Nanobody variants against a gammaproteobacterial immunity protein

Target, an immunity protein from Gammaproteobacteria: MIDFKAMIEKERVYDVVSFFAGCTKGIGYPQLDNFFVRYRFNVVSNGELSKVFDEMLRDGVVNFGNKMLVIKGPNWKEPKFVTEKKYGIS

Starting nanobody (VHH): EVQLVESGGGLVQPGGSLTLSCAASGFPVSNALMAWYRQAPGKKRELVAFILLLGATGYMDSVKGRFTISRDNAKNSVYLQMNSLRAEDTAVYYCAARDFRRPAESWGQGTLVTVSS

A model of the two together, with the target as the first chain:
Amino acid sequence: MIDFKAMIEKERVYDVVSFFAGCTKGIGYPQLDNFFVRYRFNVVSNGELSKVFDEMLRDGVVNFGNKMLVIKGPNWKEPKFVTEKKYGIS
Amino acid sequence: EVQLVESGGGLVQPGGSLTLSCAASGFPVSNALMAWYRQAPGKKRELVAFILLLGATGYMDSVKGRFTISRDNAKNSVYLQMNSLRAEDTAVYYCAARDFRRPAESWGQGTLVTVSS
């Protein structure tokens, strides 16, 4: 079981977005936004999530796939906290 | 007070075009995740298109290349240009917004699009 609260609170917005894009099916943007609304609303309300996501999309780190899912882009890299298996990531 | 008012629905033949408009009040559309949803009779509501705060857009697969979402910050409005309409596009279309300063979504009352020969 992944501790999403701890992950979202402690890691860079960029790395959290990378984590969700790297999940097997990816994530819908409204769901991604809702995770931040729930656990770290300040990065939503100050515009940071929107700015970081737009930069990641422009830089090819993430992309939109089928059914409007946020998925890996060609320049995607696994976040360090995923490699280190933090927050209950296996 | 947040309000979203959709307009532009109607009856159209297959292959035709419509432009849906969503006029927003109580928040700037540039500060919100703006989206169009639709609900056909007897079906669940589905996300059709969205536009992010800085202008990135997404579309459901069946409308990609046919529908275009756009935003006019001066008129505080969002549009859905629908081209090459098909019978399966028949639905009530809803504008939705999540203003980044508020955790809850807001919804319009919907506008009916009927595609019929």

The site on the target is mostly helical, taking in Tyr29, Pro30, Asp33, Val37, Phe41, Val44, Ser45, Ser50, Lys51, Phe53, Asp54 and Leu57. Strands contribute Phe64, Gly65, Asn66 and Met68, and loops add Gly47 and Lys67. Numbering is sequential along each chain and follows no antibody scheme.

All structures and outcomes here are computed, and none is confirmed by experiment. Each design makes one replacement in the incumbent, the best binder so far, and is compared with it.

Design 1. Per the model, binding after Arg98Thr moves downward relative to the incumbent. Arg98, in CDR3, forms a salt bridge with target Asp33 and lies against target Val37. With threonine, the model cannot place the binder reliably. A short, neutral side chain probably cannot reach the carboxylate or offset its charge. Arg98 stays.

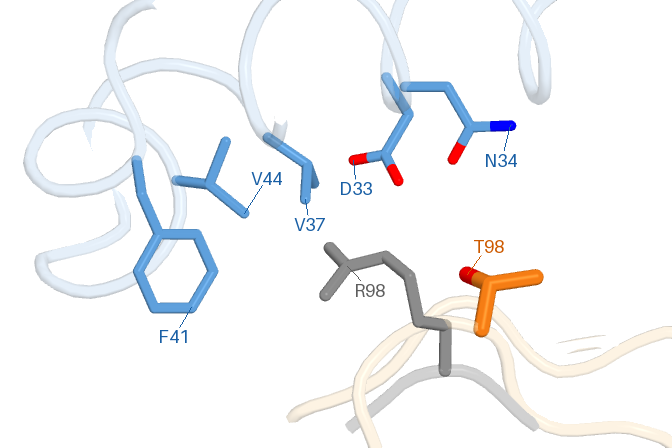
Arg98Thr laid onto the earlier pose near target Asp33, Val37 and Phe41, with the old side chain gray, the new one orange and target residues blue. Dashes in these pictures mark polar contacts in a single prediction; the text counts only contacts that most of the models share.

Design 2. Swapped into the incumbent, Gly58Leu makes no appreciable difference to predicted binding. Gly58, in CDR2, only grazes target Met68. Leucine rests against target Phe64 and Met68, and binder Met60 also gains contact with that methionine. There seems to be room for a side chain, but the added packing brings no clear benefit, and glycine stays.

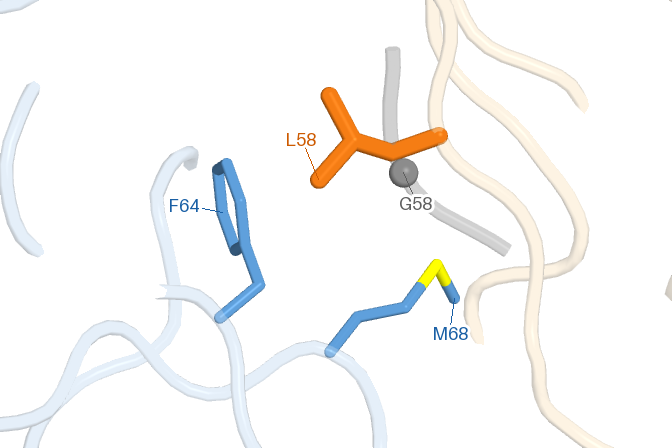
Gly58Leu beside target Phe64 and Met68.

Design 3. The modelled interaction of the Phe50Gly variant loses strength against the incumbent. The CDR2 ring sits against target Phe64 and Met68, and without it no dependable pose emerges. Glycine presumably leaves a gap over this hydrophobic patch and may also loosen the binder's backbone. Phe50 is retained.

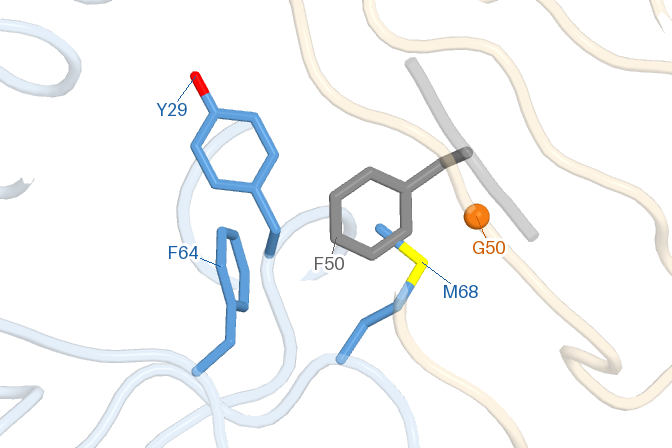
Phe50Gly with target Tyr29, Phe64 and Met68.

Design 4. In the computational screen, Leu54Tyr is predicted to strengthen binding. Leucine at this CDR2 position contacts target Lys51 and Asp54; tyrosine keeps both and adds target Ser50. A broad ring with a polar tip plausibly suits this polar stretch of helix better than an aliphatic group does. Tyr54 is carried forward.

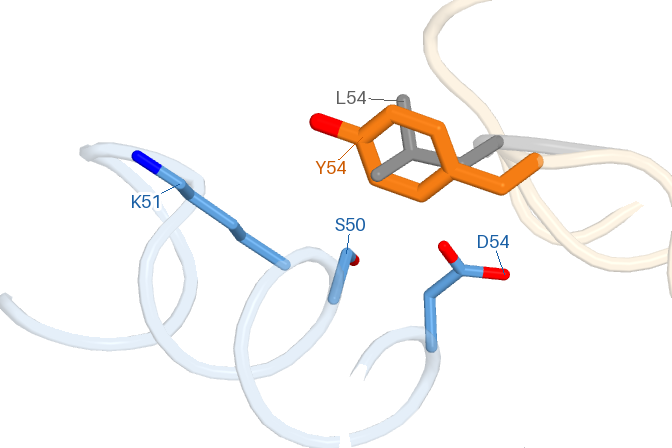
Leu54Tyr with target Ser50, Lys51 and Asp54.

Design 5. For mutant Leu52Arg, predicted target binding is diminished. Leu52, in CDR2, nestles against the rings of target Tyr29 and Phe53, whereas the arginine variant has no trustworthy placement. A long, charged side chain is probably a poor match for this aromatic surface. Leu52 stays.

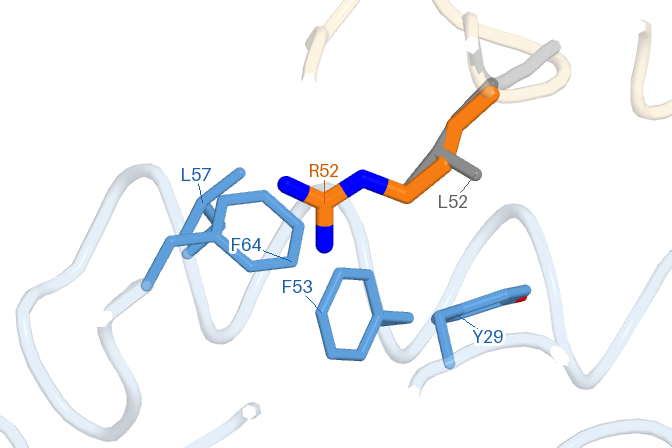
Leu52Arg laid onto the earlier pose, with target Tyr29, Phe53, Leu57 and Phe64.

Design 6. Per the model, binding after Tyr59Phe moves neither clearly up nor down. Either ring at this CDR2 position only brushes target Met68, so the hydroxyl appears to contribute little. The incumbent keeps tyrosine.

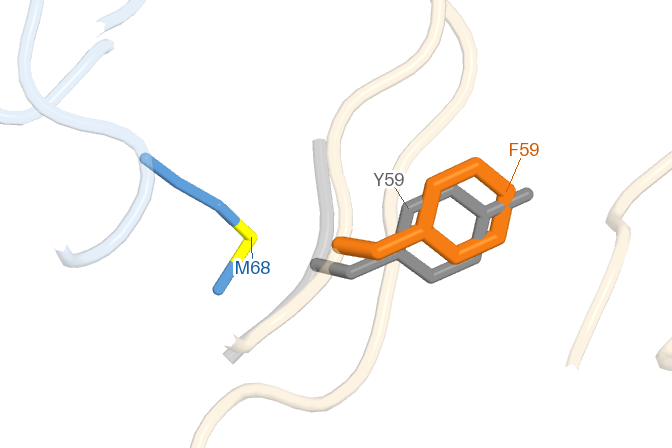
Tyr59Phe near target Met68.

Design 7. Swapped into the incumbent, Phe100Gln greatly boosts predicted binding. In the incumbent, this CDR3 phenylalanine leans on target Ser45. Glutamine instead skims target Phe41, Val44, Ser45, Gly47 and Ser50. Such light contacts do not explain so large a gain, though a flexible, polar side chain may fit this partly polar surface more easily than a bulky ring. Gln100 is carried forward.

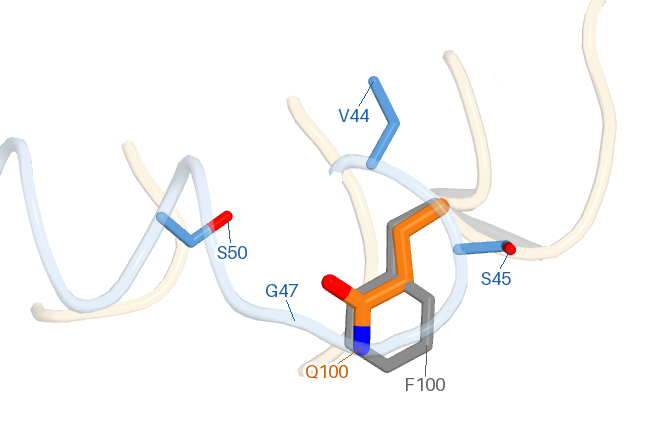
Phe100Gln with target Val44, Ser45, Gly47 and Ser50.

Design 8. The modelled interaction of the Leu53Glu variant loses a great deal of strength. Leu53, in CDR2, rests on target Ser50. With glutamate the binder shifts, the new carboxylate lies near target Asp33, and binder Asp61 loses its hydrogen bond to the backbone of target Lys67. Repulsion between like charges is a likely contributor. Leu53 stays.

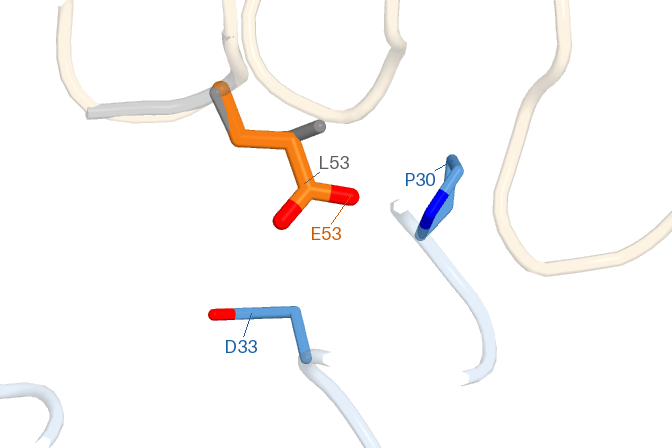
Leu53Glu with target Pro30 and Asp33, the old binder laid onto the new pose.

Design 9. In the screen, Gly58Asn is predicted to strengthen binding. Where glycine hardly reaches target Met68, asparagine packs against both it and target Phe64. Binder Phe50 gains contact with target Tyr29, and binder Met60 with target Met68. Leucine makes the same direct contacts without benefit in design 2, so filling the space is not the whole explanation. The added Phe50 contact may matter, as may the changed background. Asn58 is carried forward.

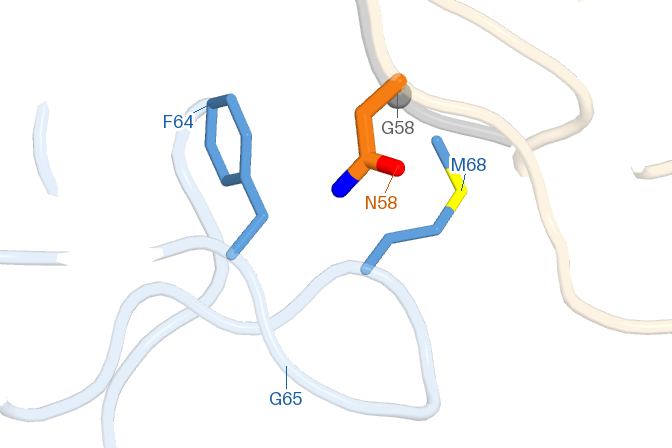
Gly58Asn beside target Phe64, Gly65 and Met68.

Design 10. For mutant Asn58Tyr, predicted binding is sharply diminished. Tyrosine keeps target Phe64, trades target Met68 for Leu57, and hydrogen-bonds to target Asp54. The binder moves, however, and its Leu52, Leu53 and Tyr54 lose their packing with target Phe53, Ser50 and Asp54, respectively. The ring seems too large, making its own contacts at the expense of its CDR2 neighbours. Asn58 stays.

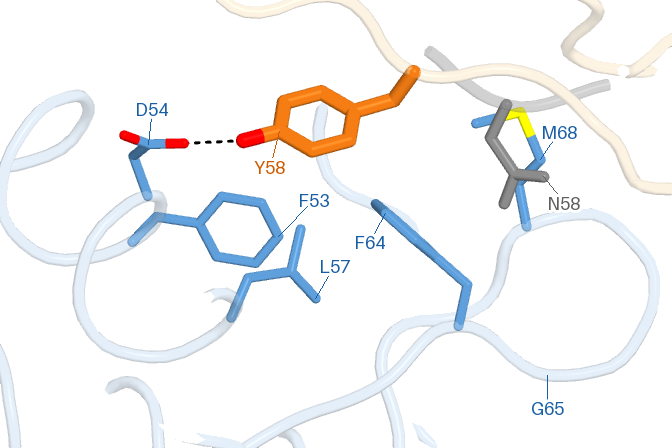
Asn58Tyr among target Phe53, Asp54, Leu57, Phe64 and Met68.

Design 11. Per the model, binding after Gln100Thr stays about level with the incumbent. Threonine retains glutamine's glancing contacts except that with target Gly47, and binder Leu33, in CDR1, picks up target Pro30. This suggests that the gain in design 7 owes more to exchanging the ring for a smaller polar group than to glutamine specifically. Gln100 remains.

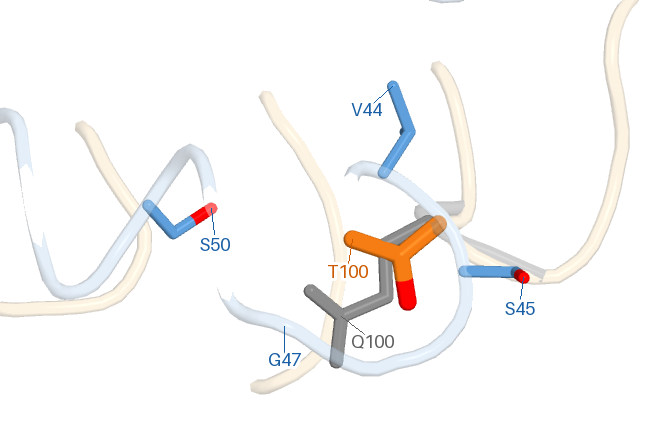
Gln100Thr with target Val44, Ser45, Gly47 and Ser50.

Design 12. Swapped into the incumbent, Arg98His severely impairs predicted binding. Arginine supplies the salt bridge to target Asp33 and packing on target Val37; with histidine, the arrangement of the complex is uncertain. Histidine is shorter and mostly uncharged at neutral pH, so it probably lacks the reach and charge needed, as threonine does. Arg98 is kept.

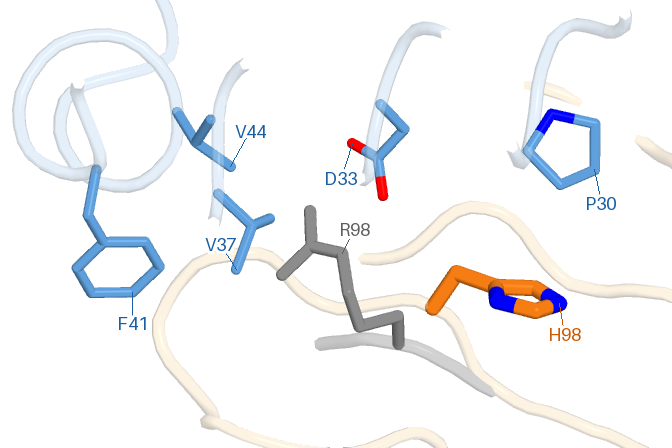
Arg98His laid onto the earlier pose, with target Pro30, Asp33, Val37 and Phe41.

Design 13. The modelled interaction of the Tyr59Phe variant, now alongside binder Asn58 and Gln100, roughly keeps the incumbent's strength. Contact with target Met68 is again marginal for both rings, so the new neighbour seems to give the hydroxyl no role. Tyr59 remains.

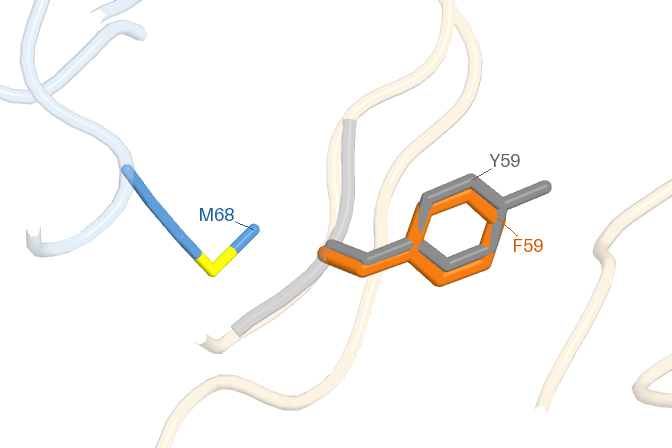
Tyr59Phe beside target Met68.

Design 14. In the screen, Leu53Thr is predicted to leave binding essentially unchanged. Packing on target Ser50 gives way to a hydrogen bond with the same serine, and binder Leu33 gains target Pro30. The exchange appears even, which suggests that glutamate's difficulty here comes from charge more than polarity. Leu53 remains.

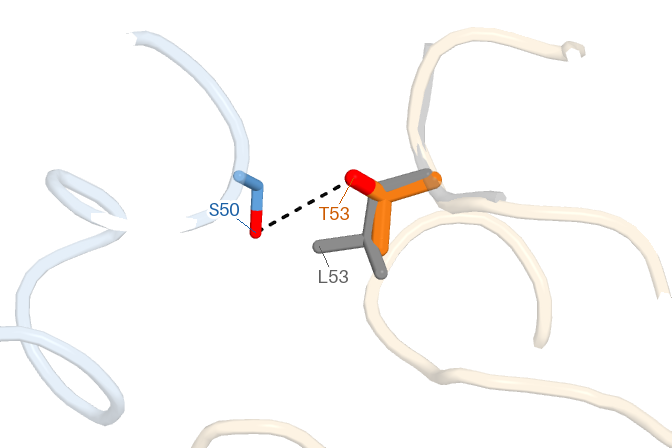
Leu53Thr beside target Ser50.

Design 15. For mutant Pro103Gly, predicted binding is greatly diminished. The CDR3 proline lies against target Phe41, while glycine only grazes that ring and target Val37. Binder Arg98 gains a hydrogen bond to target Asn34, and binder Gln100 settles on target Val44. However, binder Leu33, Asp61 and Arg98 lose their respective contacts with target Asp33, Lys67 and Val37. Proline may both cover the ring and hold the loop in shape. It is retained.

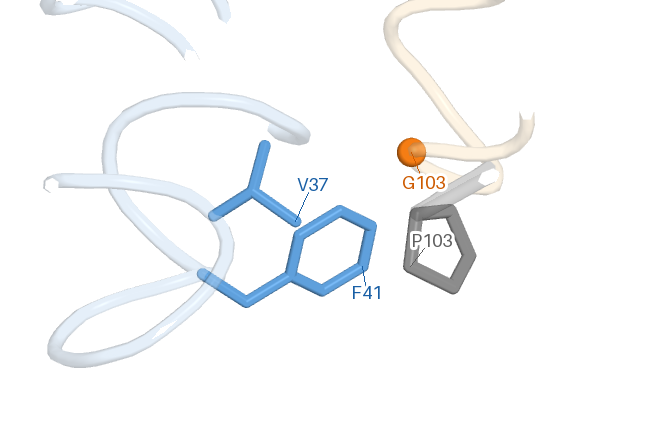
Pro103Gly with target Val37 and Phe41.

Design 16. Per the model, binding after Arg101His moves little either way. This CDR3 arginine is only in light contact with target Phe41 and Ser45. Histidine hydrogen-bonds to the backbone of that serine, but at the interface's edge such a bond may merely replace one to water. Arg101 stays.

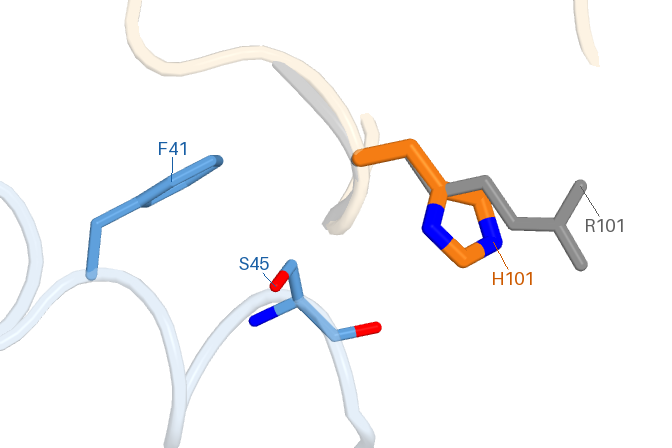
Arg101His with target Phe41 and Ser45.

Design 17. Swapped into the incumbent, Phe50Trp strongly impairs predicted binding. Phenylalanine spans target Tyr29, Phe64 and Met68, whereas tryptophan holds only Phe64 in a displaced pose. Binder Leu33 trades target Asp33 for Pro30, binder Asn58 loses target Met68, and binder Asp61 loses its bond to target Lys67. Together with the glycine result, this points to a space sized for phenylalanine, which stays.

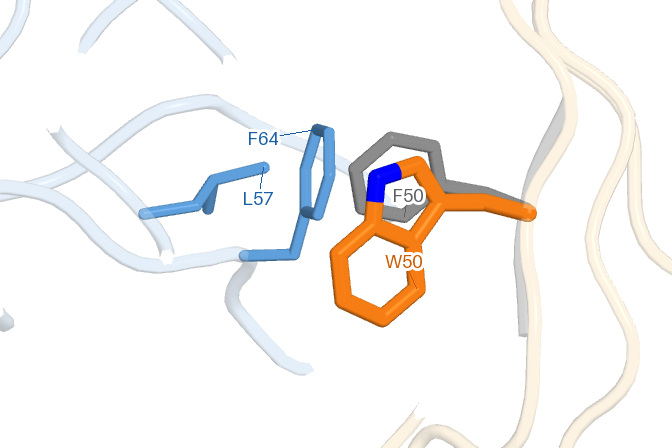
Phe50Trp with target Leu57 and Phe64, the old binder laid onto the new pose.

Design 18. The modelled interaction of the Leu52Asn variant loses much strength against the incumbent. Leucine's packing on target Tyr29 and Phe53 gives way to a complex the model cannot settle. Asparagine is close to leucine in size, so this result and the arginine one both suggest a need for nonpolar character. Leu52 is kept.

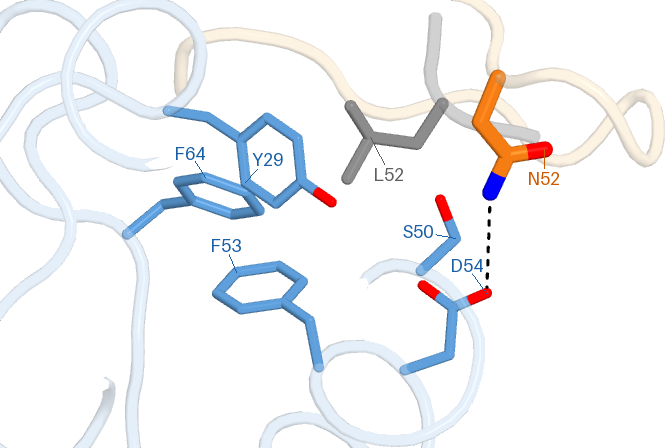
Leu52Asn with target Tyr29, Ser50, Phe53 and Phe64.

The best overall is design 9, which carries Leu54Tyr, Gly58Asn and Phe100Gln. Its interface is modelled with confidence, and its predicted binding is far better than that of the start.

Final sequence: EVQLVESGGGLVQPGGSLTLSCAASGFPVSNALMAWYRQAPGKKRELVAFILLYGATNYMDSVKGRFTISRDNAKNSVYLQMNSLRAEDTAVYYCAARDQRRPAESWGQGTLVTVSS

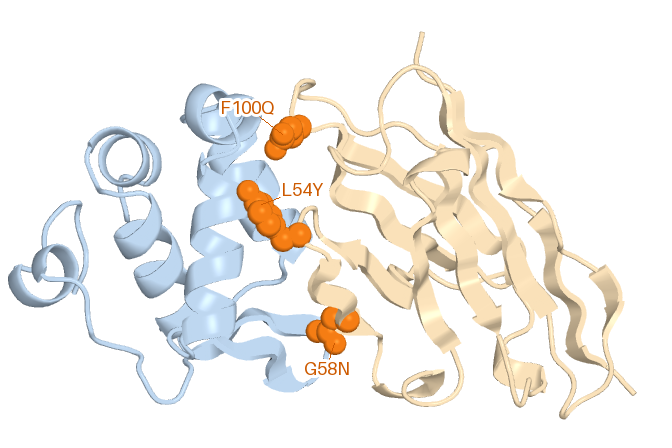
The whole final complex, with the target pale blue, the binder pale orange and side chains that differ from the start as orange spheres.

The predictions favor a binder that covers the target's hydrophobic residues with closely fitted side chains: Phe50 against target Tyr29, Phe64 and Met68, Leu52 against target Tyr29 and Phe53, and Pro103 against target Phe41. They also favor the long, positive Arg98 opposite target Asp33. Binder Leu33, Leu47, Met60 and Asp61 add supporting contacts, though no replacement tests them.

Around this core, the model prefers tyrosine to leucine at binder position 54, a compact asparagine at 58, and polar glutamine or threonine at 100. It accepts leucine or threonine at 53, tyrosine or phenylalanine at 59, and arginine or histidine at 101. It disfavors negative charge at 53, polar or charged groups at 52, shorter neutral residues at 98, glycine at 50 or 103, and the bulk of tryptophan at 50, tyrosine at 58 or phenylalanine at 100.